Substitutions in a nanobody against a GAF domain-containing protein

The target, a GAF domain-containing protein: MSNAVMRALAQAVDTEAPREERARAAAAIVRDARSYRWVGIYDVGDEEIVAIGHSGATPPMHERFAVEHGLSGEAVRTRATVVASTGSEAIVPILGAESAIVIGTLDVENDRIDAFTGDDLAFLEECAAVLRPLYD

The starting nanobody, numbered sequentially along its chain: DVQLVESGGGLVQPGGSLRLSCAASESIFSSELMAWYRQGPGEQRELVAVIFSNGMKLYADSVKGRFTISRDNAKNMVYLLMSNLRPEDTAVYYCNRFFQEPWGQGTQVTVSS

The predicted pose of the binder on its target:
């Protein structure tokens, strides 16, 4: 199952389609694979973080926000996965291939407190690595 | 509760074509993606093609260029048009959302001279 998910994800980011469509497809694969409530994929720029695409019932709360804002800002500063204190949201940084610079985030929400196991975080970090070509 | 019905399989010669159909319940069809899978004798079920609600399509390397996935949102139907069939395409074919219960009965495709 995990190998099939990663292959589908790699194909989605590498296909001939607009970047936003590729991001929505990738978010849908991640969300559907583990039945997460909501998945979003973001660009991290010098000053702002901007949503590329999502999967889930609602749009992102903020489509564009300051790079230092909230949990996303913490993930950028630390270059590491951040889980909300409730355990209901995880922000996974996407790193540049040749640098440790955060170029994007994979944002995941669930419906319950303490929703992310170590296995979930390992899975999401693998997904984040596979997503890198979306930023080429 | 019948949630997935695959049909259109059969016996076909190498080089032949078949069109598979999948009738899905509204709850399954409303997923962000639908996919076709296949399972040969004694093998694990493998992904063949994916179609997303936005119309984007993905294919396994073994079928790329020969198979086409499509969907009809008005009828909650998913299709797999298979062309230039080879003996290694012999399998039971299933449709579903991404690797989740429940599964349908599948439809047998046999490619044999």
């Amino acid at each position: 199952m995990s190998n099939a998910v990663m292959r589908a994800l790699a194909q989605a980011v590498d296909t001939e389609a607009p970047r936003e469509e590729r991001a929505r497809a990738a978010a849908a694969i991640v969300r559907d694979a583990r039945s997460y409530r909501w998945v979003g994929i973001y660009d991290v720029g010098d000053e702002e973080i901007v949503a590329i695409g999502h999967s889930g019932a609602t749009p992102p709360m903020h489509e564009r926000f300051a790079v230092e804002h909230g949990l996303s800002g913490e993930a950028v500063r630390t270059r590491a996965t951040v889980v909300a204190s409730t355990g209901s949201e995880a922000i996974v940084p996407i790193l540049g291939a040749e640098s440790a610079i955060v170029i994007g985030t994979l944002d995941v929400e669930n419906d319950r407190i303490d929703a992310f196991t170590g296995d979930d975080l390992a899975f999401l970090e693998e997904c984040a690595a596979v997503l890198r070509p979306l930023y080429d | 509760d019948v949630q997935l019905v695959e049909s259109g399989g059969g016996l076909v010669q190498p080089g032949g074509s078949l069109r598979l159909s999948c009738a899905a319940s509204e709850s399954i069809f409303s997923s962000e993606l639908m996919a076709w899978y296949r399972q040969g004798p004694g093998e694990q079920r493998e992904l063949v093609a994916v179609i997303f609600s936005n119309g984007m399509k993905l294919y396994a390397d073994s079928v790329k260029g020969r198979f086409t996935i499509s969907r009809d949102n008005a009828k909650n139907m998913v299709y797999l048009l298979m062309s230039n069939l080879r003996p290694e395409d012999t399998a039971v074919y299933y449709c579903n959302r991404f690797f989740q219960e429940p599964w349908g009965q599948g439809t047998q495709v046999t490619v044999s001279s």

All structures, and all judgments of whether binding rose, fell or held steady, came from computation rather than measurement.

Mutant 1. E32N+N54S+Q100K altered each of the nanobody's binding loops, CDR1, CDR2 and CDR3. The starting design could not be placed reliably on the target, so the old residues had no known partners. The predicted effect was negative, and the starting design remained the parent. The mutant's placement was also uncertain, leaving no contacts to explain the result.

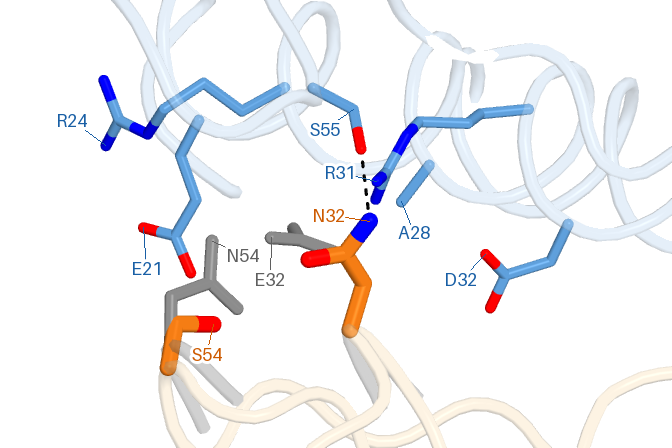
E32N and N54S near target Glu21, Arg24, Arg31 and Asp32, with old side chains in gray, new ones in orange and target residues in blue. The close-ups each come from a single predicted structure, whose polar contacts are dashed; the description keeps to bonds found in a majority of the models.

Mutant 2. F52D+F99M replaced phenylalanines in CDR2 and CDR3, again with no established contacts. Computed binding went up, and this mutant became the parent. In the complex that now emerged, Met99 lay against target Met1, Ala4 and Val5, while Asp52 grazed target Ala25. Flexible methionine may have suited that nonpolar patch, or removing the ring at 52 may have allowed a closer approach.

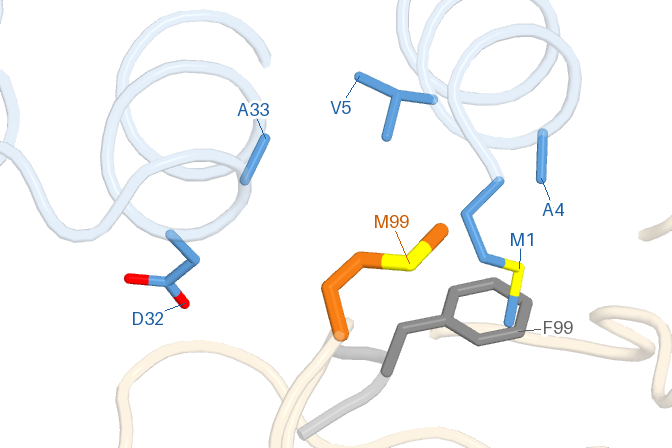
F99M beside target Met1, Ala4 and Val5.

Mutant 3. L33P+F98Y changed Leu33 of CDR1, which rested on target Ala28, Ile29 and Asp32, and Phe98 of CDR3, which met target Val5, Ala8, Ile29 and Asp32. The pair was predicted to impair binding severely. No reliable complex remained. Proline removes a backbone hydrogen-bond donor and constrains the loop, while tyrosine brings a hydroxyl to a largely nonpolar surface, and either could have spoiled the fit.

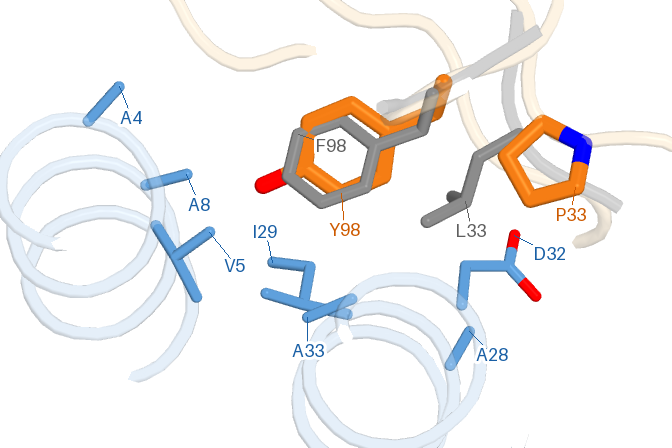
L33P and F98Y overlaid on the parent complex, with target Val5, Ala8, Ala28, Ile29 and Asp32.

Mutant 4. L33Y+K57I replaced the same leucine along with Lys57 of CDR2, which only brushed target Gln11. Computed binding fell sharply, and the mutant had no dependable placement. Tyrosine may have been too bulky to sit against the target helix, although a cost from losing the lysine could not be excluded.

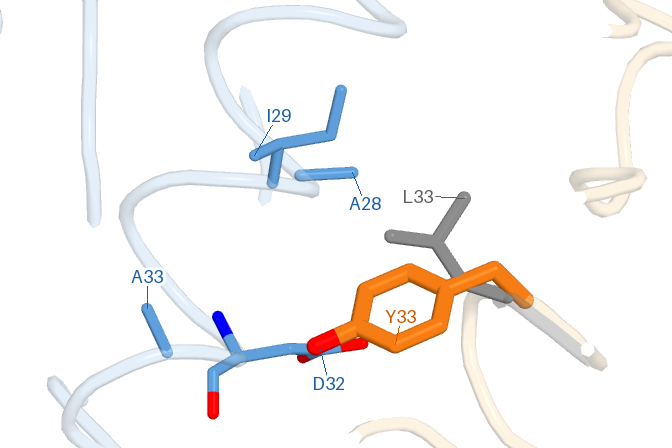
L33Y superimposed on the parent complex, beside target Ala28, Ile29 and Asp32.

Mutant 5. M56L+L58V lay in CDR2, where Met56 touched target Thr15, Glu21, Arg22 and Ala25, and Leu58 touched target Gln11 and Ala12. The predicted effect was positive, and both substitutions were carried forward. Leu56 met target Ala12, Thr15, Arg22 and Ala25. Val58 kept the old partners and added target Ala8, which binder Phe98 released. Compact aliphatic side chains probably nested well against these alanine-rich helices, though neither substitution was tested alone.

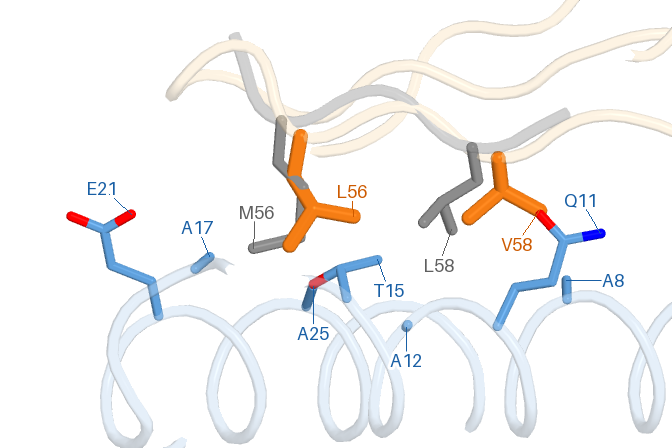
M56L and L58V against target Ala8, Gln11, Ala12, Thr15 and Ala25.

Mutant 6. L56F+M99F put aromatic rings in place of Leu56, with the contacts just described, and Met99, then touching target Met1, Val5 and Ala33. The combination was predicted to be harmful. Phe56 reached additionally to target Ala17 and Glu21, and binder Asp61 gained a hydrogen bond to target Gln11. However, Phe99 met only target Met1 and Ala4, and binder Leu47 lost target Ala4. The rigid rings may have shifted the nanobody, with the new contacts failing to repay those lost.

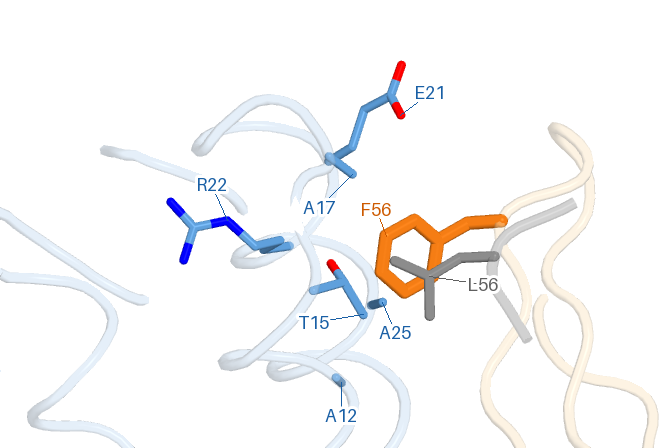
L56F among target Ala12, Thr15, Ala17, Glu21, Arg22 and Ala25.

Mutant 7. S31K+F98E introduced charges at Ser31 of CDR1, in marginal contact with target Asp32, and at Phe98, seated on target Val5, Ile29 and Asp32. The predicted effect was strongly negative. No credible binding mode was found. Glutamate probably sacrificed the ring's hydrophobic packing while bringing like charge near target Asp32, but the lysine's share was unknown.

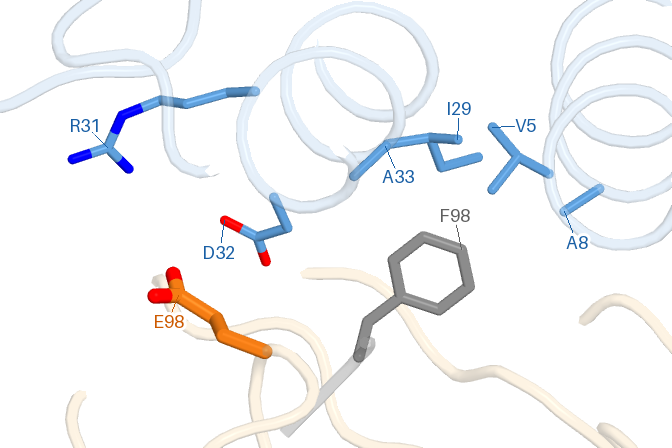
F98E laid onto the parent complex, facing target Val5, Ile29 and Asp32.

Mutant 8. N54E+V58N changed Asn54 of CDR2, which skimmed target Glu21 and Arg24, and Val58, which covered target Ala8, Gln11 and Ala12. Computed binding went down steeply, and new contacts could not be assigned. Asparagine would find little to hydrogen-bond with on alanine methyl groups, and the glutamate may have been repelled by target Glu21.

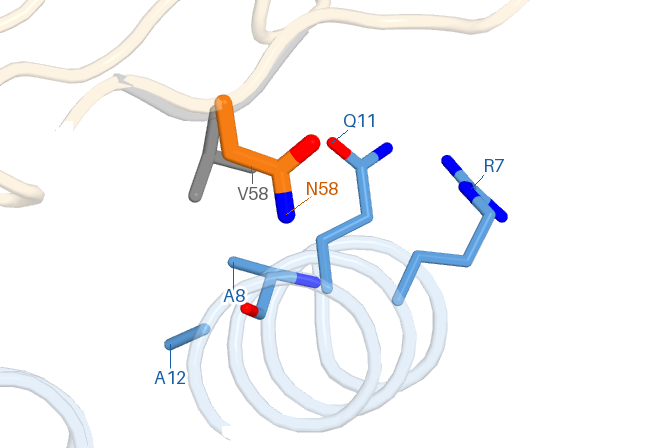
V58N overlaid on the parent complex, next to target Ala8, Gln11 and Ala12.

Mutant 9. S53N+N54Y paired Ser53, which had no persistent target contact, with Asn54 at the fringe of target Glu21 and Arg24. The substitutions were predicted to be harmless but brought no clear gain, so the parent was kept. Asn53 stayed free, and Tyr54 leaned on target Arg24. Binder Asp61 gained a hydrogen bond to target Gln11 and Phe98 regained target Ala8, while Met99 lost target Ala33. These gains and losses may have cancelled.

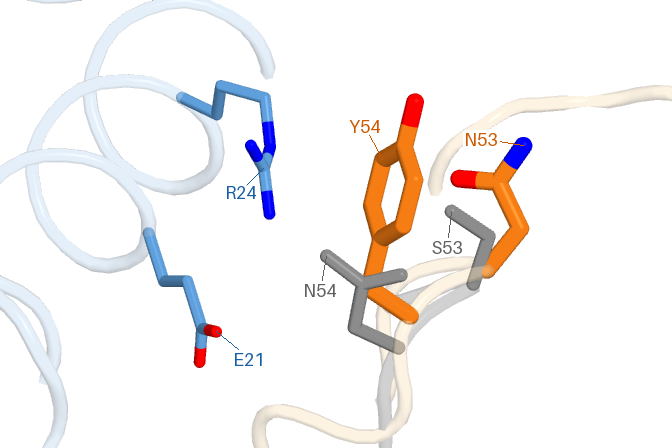
S53N and N54Y near target Glu21 and Arg24.

Mutant 10. Y59I+F98H replaced Tyr59 of CDR2, whose backbone hydrogen-bonded to target Gln11, and Phe98, on target Val5, Ile29 and Asp32. This was predicted to impair binding greatly. The nanobody could no longer be positioned with confidence. Since a backbone bond need not depend on the side chain, the likelier cause was the smaller, more polar histidine on a hydrophobic patch.

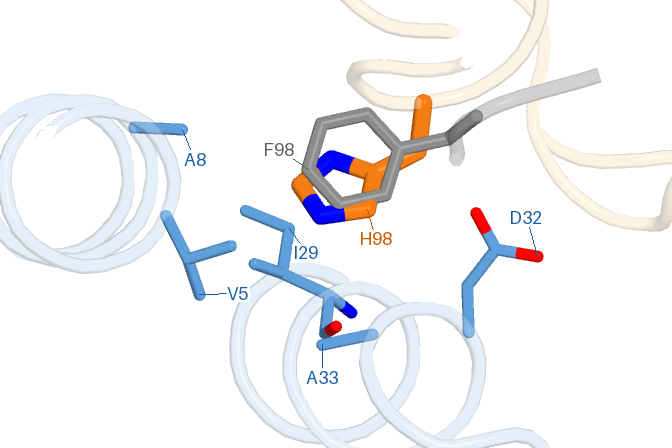
F98H with target Val5, Ala8, Ile29 and Asp32.

Mutant 11. V58W+Y59R+Q100T altered Val58, on target Ala8, Gln11 and Ala12; Tyr59, bonded to target Gln11; and Gln100, hydrogen-bonded to the backbone of target Asp32. Computed binding dropped far below the parent's, with no trustworthy complex to inspect. Tryptophan may have overfilled the space against the helix, and threonine may have been too short to reach the target backbone. The arginine's role could not be separated.

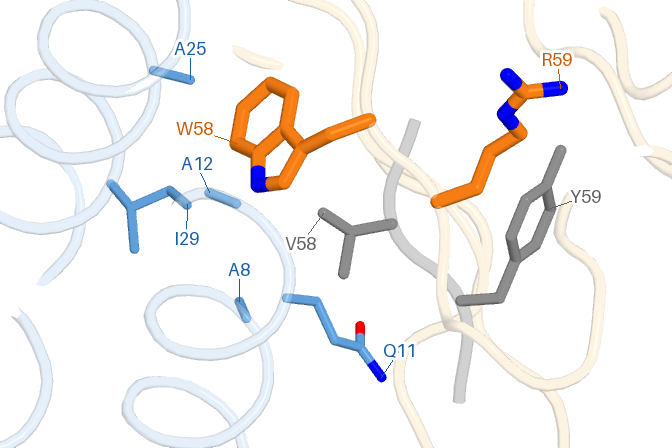
V58W and Y59R beside target Ala8, Gln11 and Ala12.

Mutant 12. S53A+L56H changed the noncontacting Ser53 and Leu56, which lay on target Ala12, Thr15, Arg22 and Ala25. The pair was predicted to be very harmful. It left no well-defined interface. Histidine was the more plausible cause, since a polar ring is a poor replacement for leucine against methyl groups and the hydrocarbon stem of an arginine.

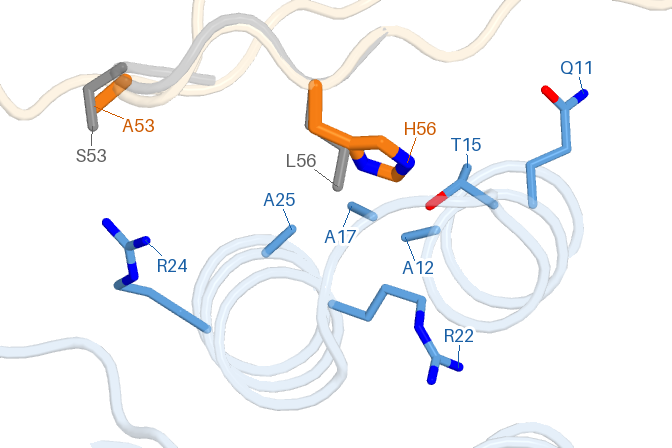
S53A and L56H superimposed on the parent complex, with target Ala12, Thr15, Arg22 and Ala25.

Mutant 13. F29S+N54Y+Q100K replaced Phe29 of CDR1, which had no lasting target contact; Asn54, lightly touching target Glu21 and Arg24; and Gln100, bonded to the backbone of target Asp32. The set was predicted to improve binding and gave the new parent. Ser29 remained free, Tyr54 rested on target Arg24, and Lys100 kept the backbone bond while adding a hydrogen bond to target Ser35. Binder Glu32 gained a salt bridge to target Arg31 and contact with target Ser55, Leu33 gained packing against target Asp32, and Leu56 lost target Ala12. The added polar contacts may have helped. Because Q100K and N54Y had appeared without benefit in mutants 1 and 9, the gain may have depended on context or on F29S.

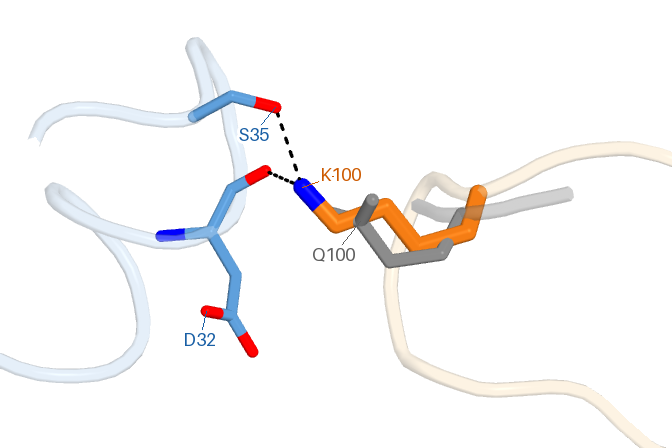
Q100K with target Asp32 and Ser35.

Mutant 14. L56M+F98P changed Leu56, now on target Thr15, Glu21, Arg22 and Ala25, and Phe98, on target Val5, Ala8 and Ile29. The predicted effect was large and negative, and no convincing complex formed. Methionine at 56 had been compatible with a defined interface in mutant 2, so suspicion fell mainly on proline, which removed the aromatic ring and could have distorted CDR3.

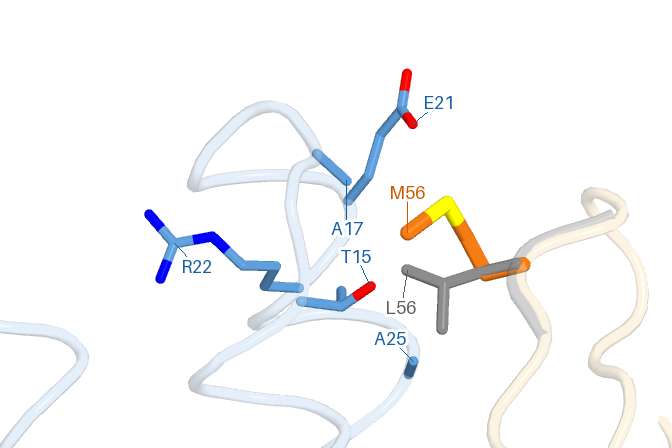
L56M laid onto the parent complex, near target Thr15, Glu21, Arg22 and Ala25.

Mutant 15. E32I+L56M combined the same substitution at 56 with one at Glu32, which touched target Ala28, formed a salt bridge with target Arg31 and hydrogen-bonded to target Ser55. Computed binding went down heavily. The mutant's orientation was unresolved. Isoleucine may have been ill suited to this polar edge, but L56M was common to two large losses and may also have contributed.

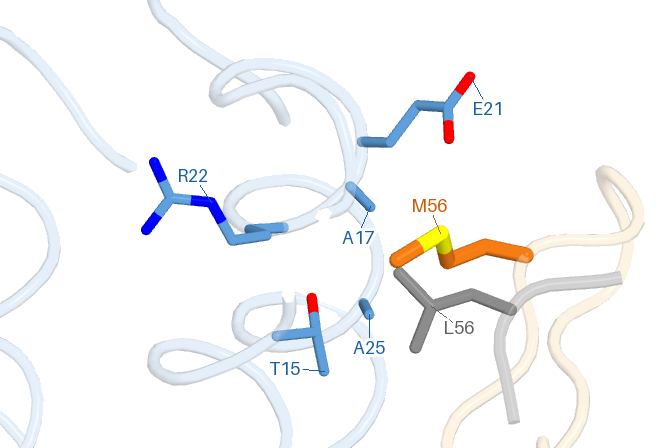
L56M among target Thr15, Ala17, Glu21, Arg22 and Ala25.

Mutant 16. L33V+Y59H replaced Leu33, on target Ala28, Ile29 and Asp32, and Tyr59, bonded through its backbone to target Gln11. The pair was predicted to be helpful and was carried forward. Val33 kept the leucine's partners and added a hydrogen bond from its backbone to target Asp32, while His59 preserved the bond to target Gln11. Binder Asp52 settled onto target Ala25. The shorter valine may have let the loop draw closer, although it was not tested alone. Binder Glu32 lost its packing on target Ala28 and its bonds to target Arg31 and Ser55, which suggested that these were dispensable.

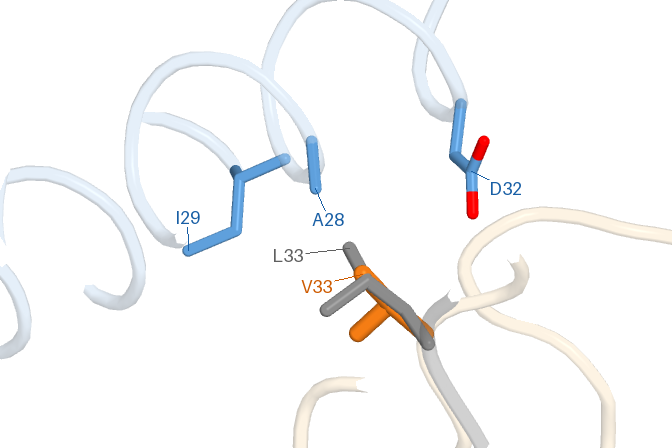
L33V against target Ala28, Ile29 and Asp32.

Mutant 17. V33K+Y54W changed Val33, on target Ala28, Ile29 and Asp32, and Tyr54, on target Arg24. A major impairment of binding was predicted, and no reliable contacts could be read. A long, charged lysine probably fitted poorly in the snug, partly nonpolar site despite the nearby target Asp32. The larger ring at 54 may have added to the cost.

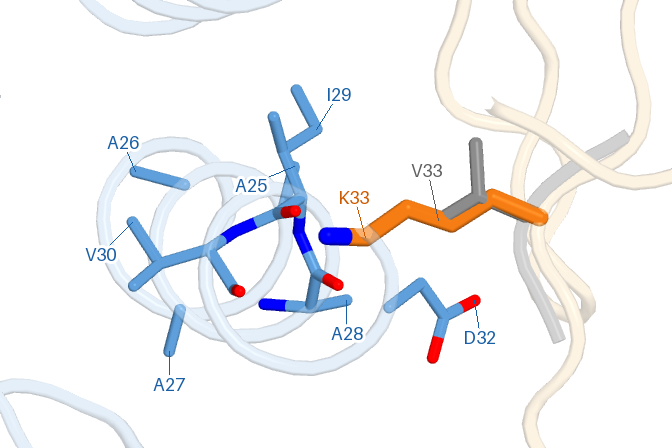
V33K overlaid on the parent complex, beside target Ala28, Ile29 and Asp32.

Mutant 18. D52S+Y54T put small hydroxyl-bearing residues in place of Asp52, against target Ala25, and Tyr54, against target Arg24. Computed binding fell by a wide margin, and the mutant lacked a secure placement. Shortening both side chains may have left CDR2 unsupported on the helix. Earlier parents had formed defined complexes with Asn54, so losing the ring alone seemed an incomplete explanation.

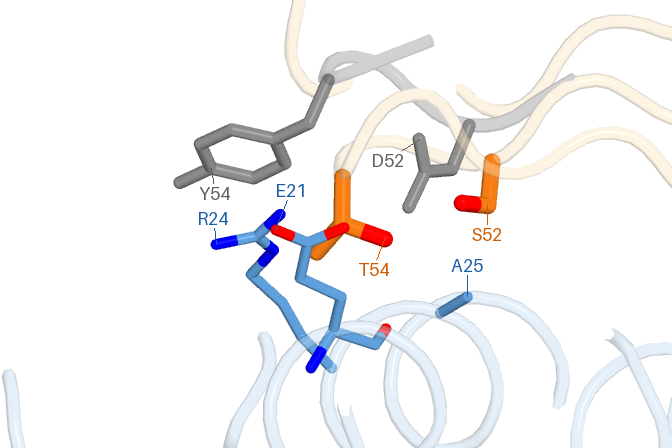
D52S and Y54T superimposed on the parent complex, with target Glu21, Arg24 and Ala25.

The best design was mutant 16, which carried F29S+L33V+F52D+N54Y+M56L+L58V+Y59H+F99M+Q100K. Its predicted binding was far better than that of the starting nanobody, and its interface was modelled with moderate confidence.

Its sequence: DVQLVESGGGLVQPGGSLRLSCAASESISSSEVMAWYRQGPGEQRELVAVIDSYGLKVHADSVKGRFTISRDNAKNMVYLLMSNLRPEDTAVYYCNRFMKEPWGQGTQVTVSS

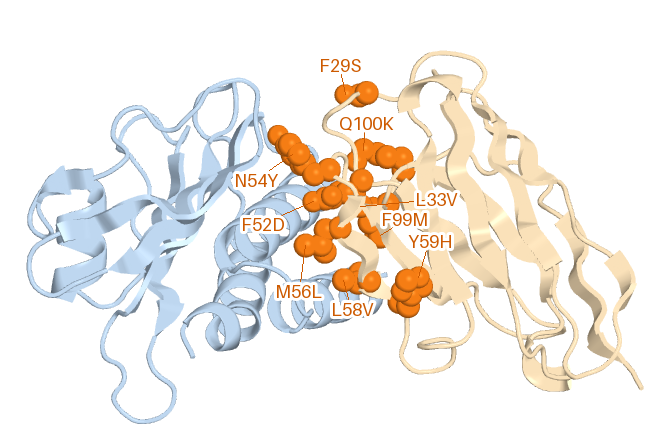
The final complex, with the target in pale blue, the nanobody in pale orange and side chains that differ from the start as orange spheres.

The predictions favored a binder that laid closely fitting nonpolar side chains across the target's alanine-rich helices. In CDR3, this meant phenylalanine at 98, on target Val5, Ala8, Ile29, Asp32 and Ala33, and flexible methionine at 99, on target Met1, Val5 and Ala33. Compact aliphatic residues were preferred elsewhere: valine at 33 against target Ala28 and Ile29, leucine at 56 around target Thr15 and Ala25, and valine at 58 against target Gln11 and Ala12. Framework Tyr37 and Leu47 extended this surface to target Met1 and Ala4, respectively.

Around that core, the predictions favored aspartate at 52 against target Ala25, tyrosine at 54 against target Arg24, and a long hydrogen-bond donor such as lysine at 100 to reach the backbone of target Asp32. The binder's own backbone at 33 and 59 bonded to target Asp32 and Gln11, with either tyrosine or histidine accepted at 59.

They disfavored replacing Phe98 with a more polar residue or proline, and likewise proline, tyrosine or lysine at 33, rings or a return to methionine at 56, asparagine or tryptophan at 58, isoleucine at 32, and shrinking 52 and 54 together. Because every mutant combined substitutions, each of these preferences remained an inference from the combinations tried.